# Side-chain variants of a minibinder against a colicin D immunity domain

A lone histidine marked the target site, in a loop between two helices that carried both hydrophobic and acidic side chains. The target was a colicin D immunity protein domain-containing protein from Actinomycetes, possibly one domain of a longer chain.

Target sequence: MRDADDYGELIERFVDGGIDAGQFEQRYLDLMKNDETLHPEDVFAVLDELFSEVDEYFVSPEASVAERRDRDEALRERAAAALVRLRRLGVLE

Starting 94-residue minibinder: SKNLSKADKEKLAKKLRRKQIEEIMKEYKAEMEKVVAFLKKEGLSEERIKEVVQAIHKGVQKLVKELRFGEIDYETLKKNLKKIIKEEVEKGLQ

A model of the two together, with the target as the first chain:
Amino acid sequence: MRDADDYGELIERFVDGGIDAGQFEQRYLDLMKNDETLHPEDVFAVLDELFSEVDEYFVSPEASVAERRDRDEALRERAAAALVRLRRLGVLE
Amino acid sequence: SKNLSKADKEKLAKKLRRKQIEEIMKEYKAEMEKVVAFLKKEGLSEERIKEVVQAIHKGVQKLVKELRFGEIDYETLKKNLKKIIKEEVEKGLQ
């Protein structure tokens, strides 16, 4: 199993629409909180940068359906970019 | 108004934490350049220098998690980072 496989699997499910942004947020925070792996410095940087985007993700209860969709898609784009970076670093299947 | 909602306070705290992480990672990178240069001057092999750097990086990873999940504050993180670097450099010189 590669260094960041659990992250790759989770990120792919969100990018592919298998889970929603709220599920992604909660699972990503839990995964990072419980992660005892010593990641290479460049891998950790990718995971931690995505953590910031996930942690700051917020959609007002008063937001329109379109605003929620736009916010969720922005997060999905950041997750997809993180996935590309992790693949370039050779830490995913 | 000075009466921020709970949600507003949490939003501000997350923005502050992100800025703190960005600042400490910049400081950490700069300090590691100095540490590597110092260890080379002291005659350590590249393999031994890598071991010291990896041990410090392990400590940094733990400190960042502790800050993000509220186990320590930023001042404690800065103090512990300096302590880890000092201790690992001293250990590497033995």

Nothing was measured at the bench; all structures and effects on binding were computed. Each round mutated the best design so far, called the parent, and was compared with it.

## Round 1: p.His57Leu

Re: p.His57Leu, the binder was predicted to hold the target more tightly. In binder helix 2, His57 had rested against target Leu38 and Glu41 and hydrogen-bonded to the backbone of His39. Leucine gave up that bond but kept the packing, and probably made a better hydrophobic partner for Leu38. This variant became the parent.

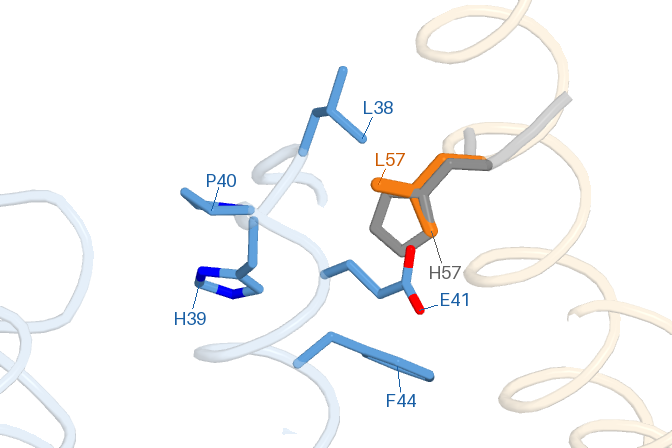
p.His57Leu, with the old side chain gray, the new one orange, and target Leu38, His39, Pro40, Glu41 and Phe44 blue. These views use one predicted model apiece and draw its polar contacts as dashes; the description keeps to bonds found in a majority of the models.

## Round 2: p.Arg18Gly and p.Phe69Ile

Together, p.Arg18Gly and p.Phe69Ile appeared to impair predicted binding severely. Binder Arg18 had touched target Ser52 and formed salt bridges with Glu53 and Glu56, while binder Phe69 had lain against target Met32, Lys33 and Phe51. The variant could not be placed reliably on the target, and the loss could not be assigned to either mutation. The parent stayed.

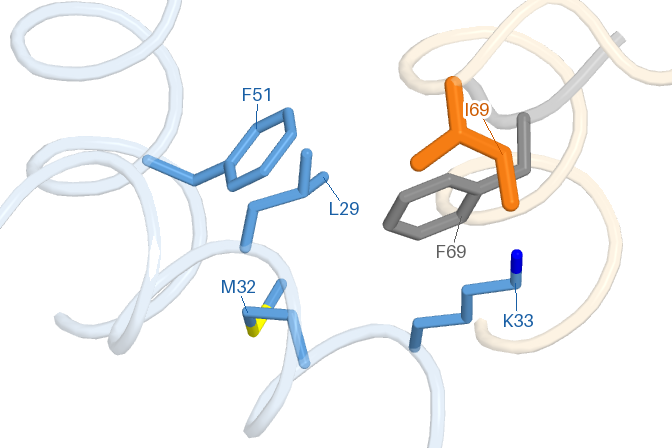
p.Phe69Ile near target Leu29, Met32, Lys33 and Phe51.

## Round 3: p.Arg18Lys

With p.Arg18Lys, the modelled association seemed to deteriorate. Lysine in binder helix 1 still met target Ser52 but lost the bridges to Glu53 and Glu56. Elsewhere, binder Lys29 gained a bridge to target Glu41, and binder Arg68 lost a hydrogen bond to the target's Asp48 backbone. Charge alone was apparently insufficient, perhaps because arginine's broad guanidinium group could span both glutamates. Arg18 was kept.

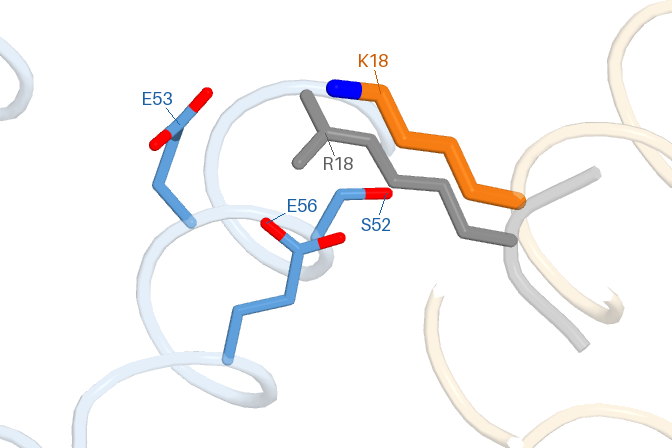
p.Arg18Lys beside target Ser52, Glu53 and Glu56.

## Round 4: p.Lys11Met

As for p.Lys11Met, the prediction was tighter binding. Lys11, in binder helix 1, had made no lasting contact, whereas methionine settled against target Glu56. Its flexible, nonpolar chain may have covered the glutamate's methylene groups. Met11 joined Leu57 in the parent.

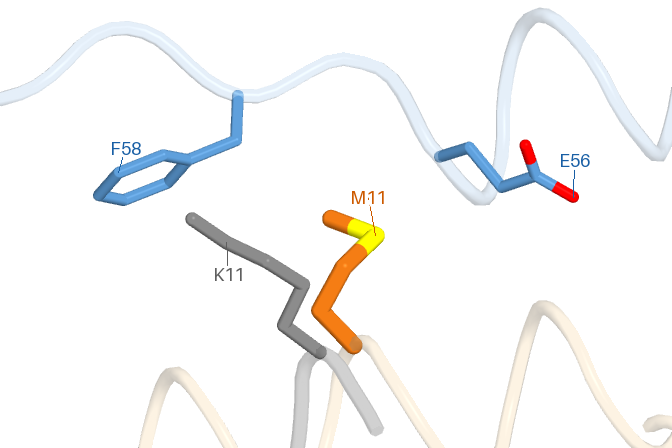
p.Lys11Met with target Glu56 and Phe58.

## Round 5: p.Met11Thr and p.Gln61His

The pair p.Met11Thr and p.Gln61His appeared to weaken computed binding greatly. Threonine lost the methionine's contact with target Glu56. In binder helix 2, histidine lay against target Leu38, His39 and Phe44 but lacked glutamine's hydrogen bond to the His39 backbone. Binder Phe69 also left target Met32. Either mutation could have contributed, and neither was retained.

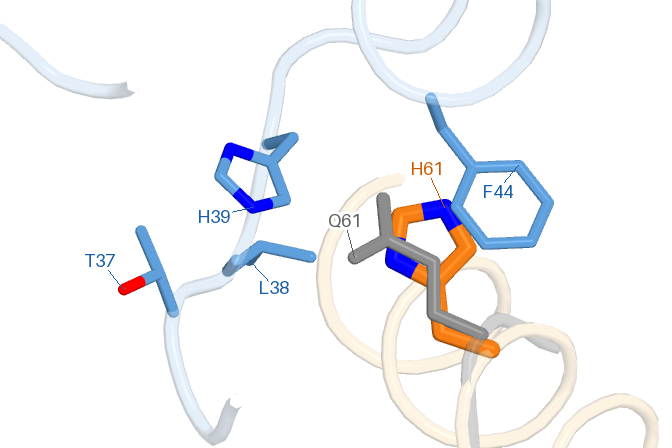
p.Gln61His among target Thr37, Leu38, His39 and Phe44.

## Round 6: p.Val60Tyr

With p.Val60Tyr, the predicted association seemed to hold at about the parent's level. Valine in binder helix 2 had no persistent partner; tyrosine reached target Phe44, and binder Met25 met target Ala45. However, binder Lys65 and Phe69 lost their packing against target Lys33 and Met32, respectively. Gains and losses may have cancelled, and the parent was unchanged.

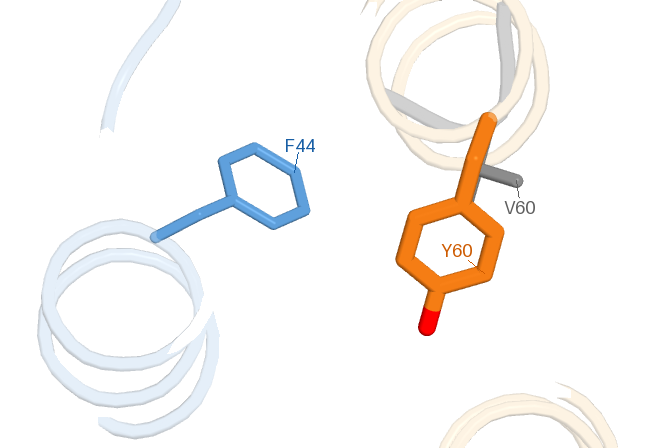
p.Val60Tyr next to target Phe44.

## Round 7: p.Arg68Gln

Re: p.Arg68Gln, the binder was predicted to bind far more loosely. Arg68, in binder helix 2, had formed a salt bridge with target Asp48, leaned on Phe51 and hydrogen-bonded to Ser52. Glutamine kept the Phe51 contact but offered Asp48 only a neutral hydrogen bond and missed Ser52. The position seemed to suit arginine's charge and reach, and Arg68 stayed.

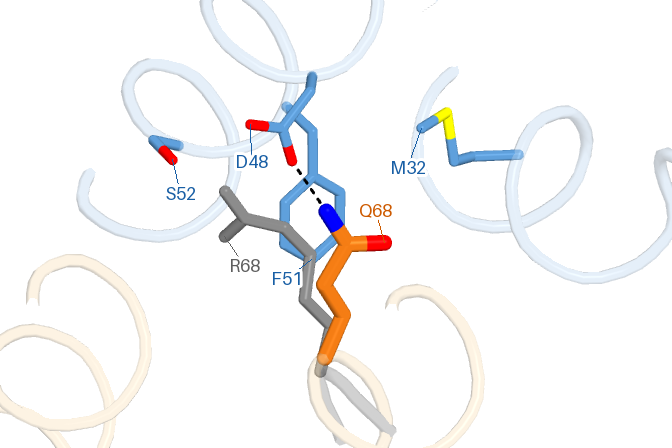
p.Arg68Gln with target Met32, Asp48, Phe51 and Ser52.

## Round 8: p.Gln61Ser

The mutation p.Gln61Ser appeared to impair modelled binding sharply. Serine still touched target Phe44 but lost both the packing and the backbone hydrogen bond at His39, while binder Phe69 parted from target Met32. Although polar, serine was probably too short to reach the loop. It was not carried forward.

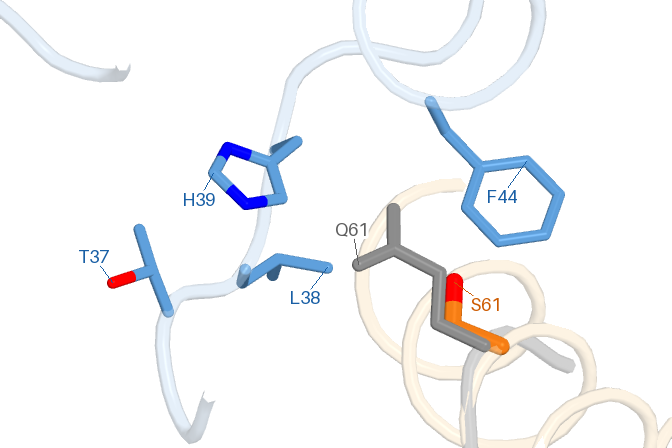
p.Gln61Ser near target Thr37, Leu38, His39 and Phe44.

## Round 9: p.Phe69Met

With p.Phe69Met, the computed association seemed to weaken. Methionine in binder helix 2 stayed against target Lys33 and Phe51 but missed Met32, and binder Gln61 lost its packing against target His39. A flexible hydrophobic chain presumably filled this patch less fully than a flat ring. The parent kept Phe69.

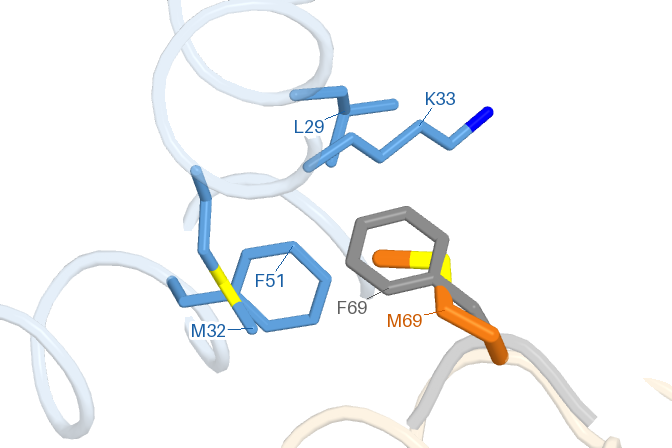
p.Phe69Met beside target Leu29, Met32, Lys33 and Phe51.

## Round 10: p.Lys15His

For p.Lys15His, the prediction was looser binding. Lys15, in binder helix 1, had formed a salt bridge with target Glu56, which histidine only grazed. Being shorter and mostly uncharged at neutral pH, histidine was likely a poor partner for the carboxylate. Lys15 remained.

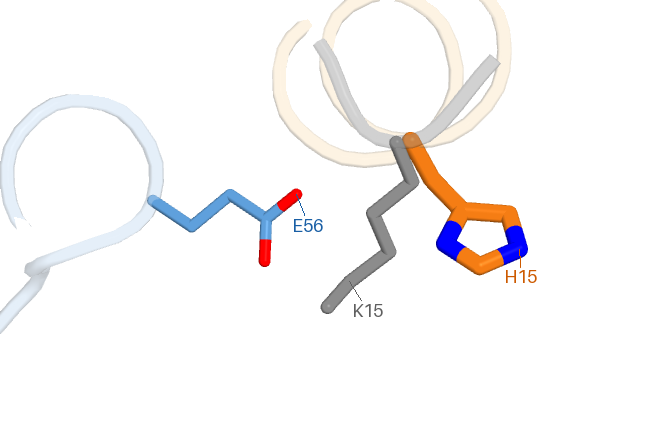
p.Lys15His opposite target Glu56.

## Round 11: p.Phe69Arg

Introducing p.Phe69Arg appeared to damage predicted binding badly. The ring's packing against target Met32, Lys33 and Phe51 gave way to a hydrogen bond with the Lys33 backbone. Binder Gln61 and Lys65 also lost packing against target His39 and Lys33, respectively. A polar contact apparently could not replace the hydrophobic cover, and the variant was set aside.

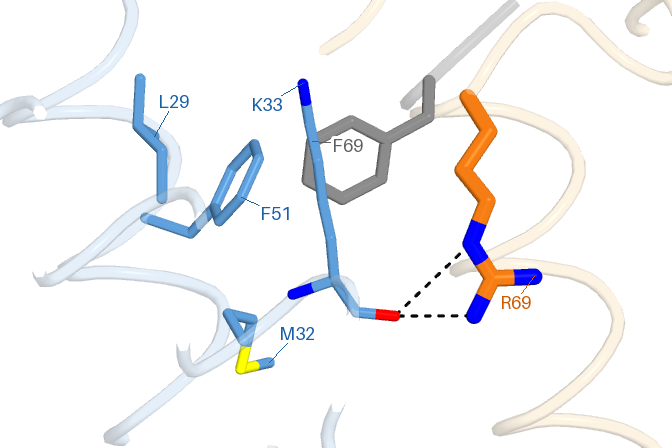
p.Phe69Arg among target Leu29, Met32, Lys33 and Phe51.

## Round 12: p.Gln61Leu

With p.Gln61Leu, the modelled association seemed to deteriorate steeply. Leucine retained contact with target Phe44 but neither packed against His39 nor bonded to its backbone. Since leucine is close to glutamine in size, the result suggested that bulk could not stand in for the amide. The parent stood.

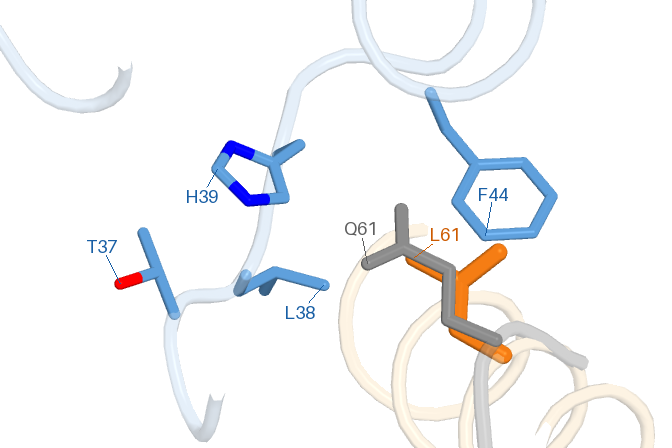
p.Gln61Leu with target Thr37, Leu38, His39 and Phe44.

## Round 13: p.Arg68Gly

Re: p.Arg68Gly, the binder was expected to hold the target more loosely. Glycine lost arginine's bonds to target Asp48 and Ser52 and merely brushed Phe51 and Asp55. Binder Arg18 switched from target Glu53 and Glu56 to Asp48. Binder Gln54 reached target Leu38 and binder Lys65 bonded to the target's Met32 backbone, while binder Gln61 lost packing against target His39. This rearrangement may explain why glycine cost less than glutamine had. Arg68 was retained.

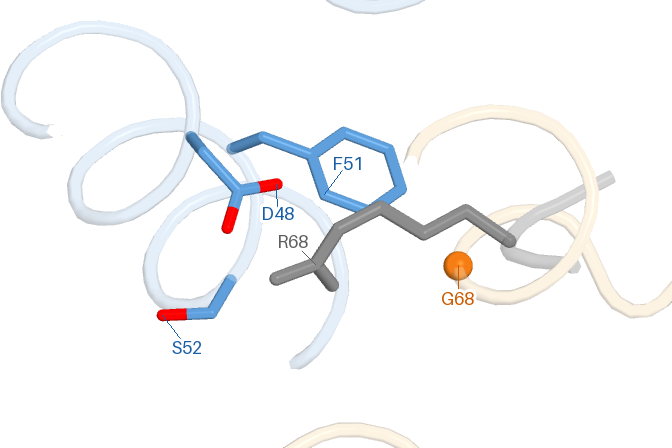
p.Arg68Gly near target Asp48, Phe51 and Ser52.

## Round 14: p.Gln61Ile

The mutation p.Gln61Ile appeared to reduce predicted binding. Like leucine, isoleucine touched target Phe44 and lost the His39 contacts. Binder Lys65 traded packing against target Lys33 for a hydrogen bond to the Met32 backbone, and binder Phe69 lost touch with Met32. The missing amide again seemed the likely cause, though the contacts did not clearly explain the smaller penalty. Gln61 stayed.

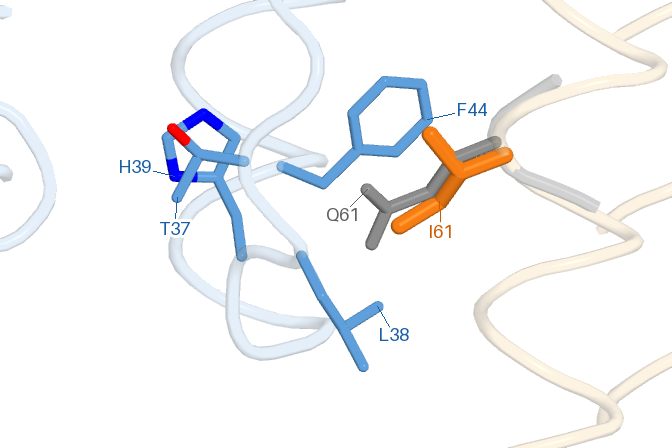
p.Gln61Ile beside target Thr37, Leu38, His39 and Phe44.

## Round 15: p.Lys50Glu and p.Glu90Lys

With p.Lys50Glu and p.Glu90Lys, the computed association seemed about unchanged. These positions, in binder helices 2 and 3, made no sustained target contact before or after. That, along with the unchanged net charge, probably explained the tolerance. Neither mutation was adopted.

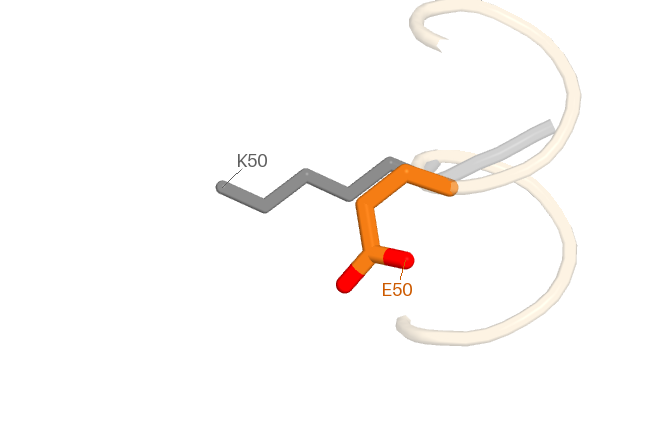
p.Lys50Glu, with no target residue near enough to draw.

## Round 16: p.Phe69Ala

As for p.Phe69Ala, much looser binding was predicted. Alanine kept none of the ring's contacts with target Met32, Lys33 and Phe51, and binder Gln61 no longer packed against target His39. A methyl group was presumably too small to cover the patch. The parent was kept.

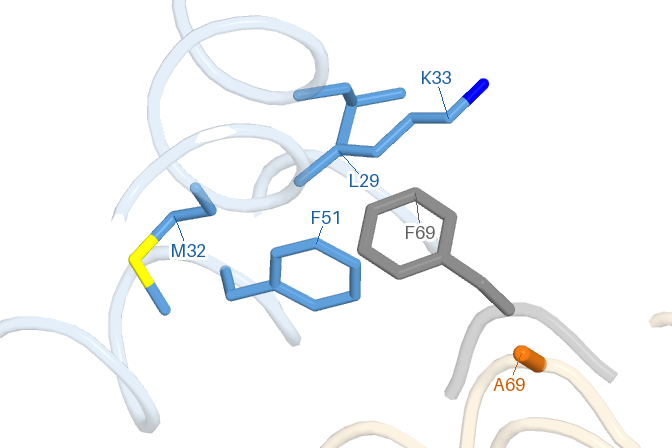
p.Phe69Ala with target Leu29, Met32, Lys33 and Phe51.

## Round 17: p.Ile21Ala and p.Val60Tyr

Combined, p.Ile21Ala and p.Val60Tyr appeared to improve predicted binding. Position 21, in binder helix 1, only skimmed target Asp48 before and after, while Tyr60 again reached target Phe44. Binder Met25 and Gln54 met target Ala45 and Leu38, respectively, and binder Lys65 exchanged packing against target Lys33 for a bond to the Met32 backbone.

Tyrosine alone had made little difference in round 6, so Ala21 seemed to contribute, either independently or together with Tyr60. Binder Phe69 kept its contact with target Met32 this time, but alanine's own contacts did not explain the gain. Both mutations were carried forward.

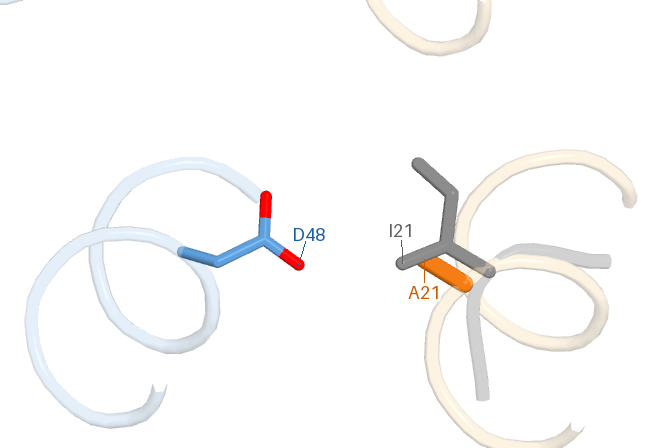
p.Ile21Ala near target Asp48.

## The resulting design

The best design overall carried p.Lys11Met, p.Ile21Ala, p.His57Leu and p.Val60Tyr. It was predicted to bind far better than the start, with a confidently modelled interface.

Final sequence: SKNLSKADKEMLAKKLRRKQAEEIMKEYKAEMEKVVAFLKKEGLSEERIKEVVQAILKGYQKLVKELRFGEIDYETLKKNLKKIIKEEVEKGLQ

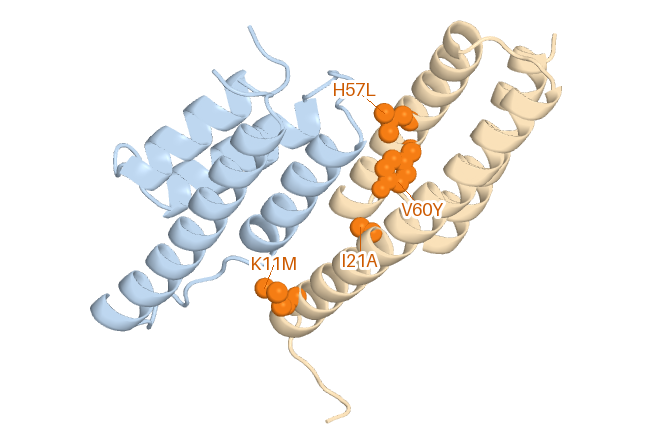
The whole final complex, with the target pale blue, the binder pale orange and side chains that differ from the start as orange spheres.

## What the target wanted from a binder

The predictions favored an interface carried by Gln61, Arg68 and Phe69 on binder helix 2. Position 61 called for an amide that reached the target's His39 backbone, position 68 for a long cation beside target Asp48 and Ser52, and position 69 for an aromatic ring across target Met32, Lys33 and Phe51. Hydrophobic Leu57 was preferred beside target Leu38, while Tyr60 was favored only in company with Ala21.

On binder helix 1, they favored positive charge facing the target's acidic stretch, with Arg18 spanning target Glu53 and Glu56, and binder Lys15 and nonpolar Met11 also meeting Glu56.

The changes to avoid, by these predictions, were shortening or neutralizing the salt-bridging side chains (even lysine for Arg18), removing the amide at 61, and replacing the ring at 69, above all with something small or charged.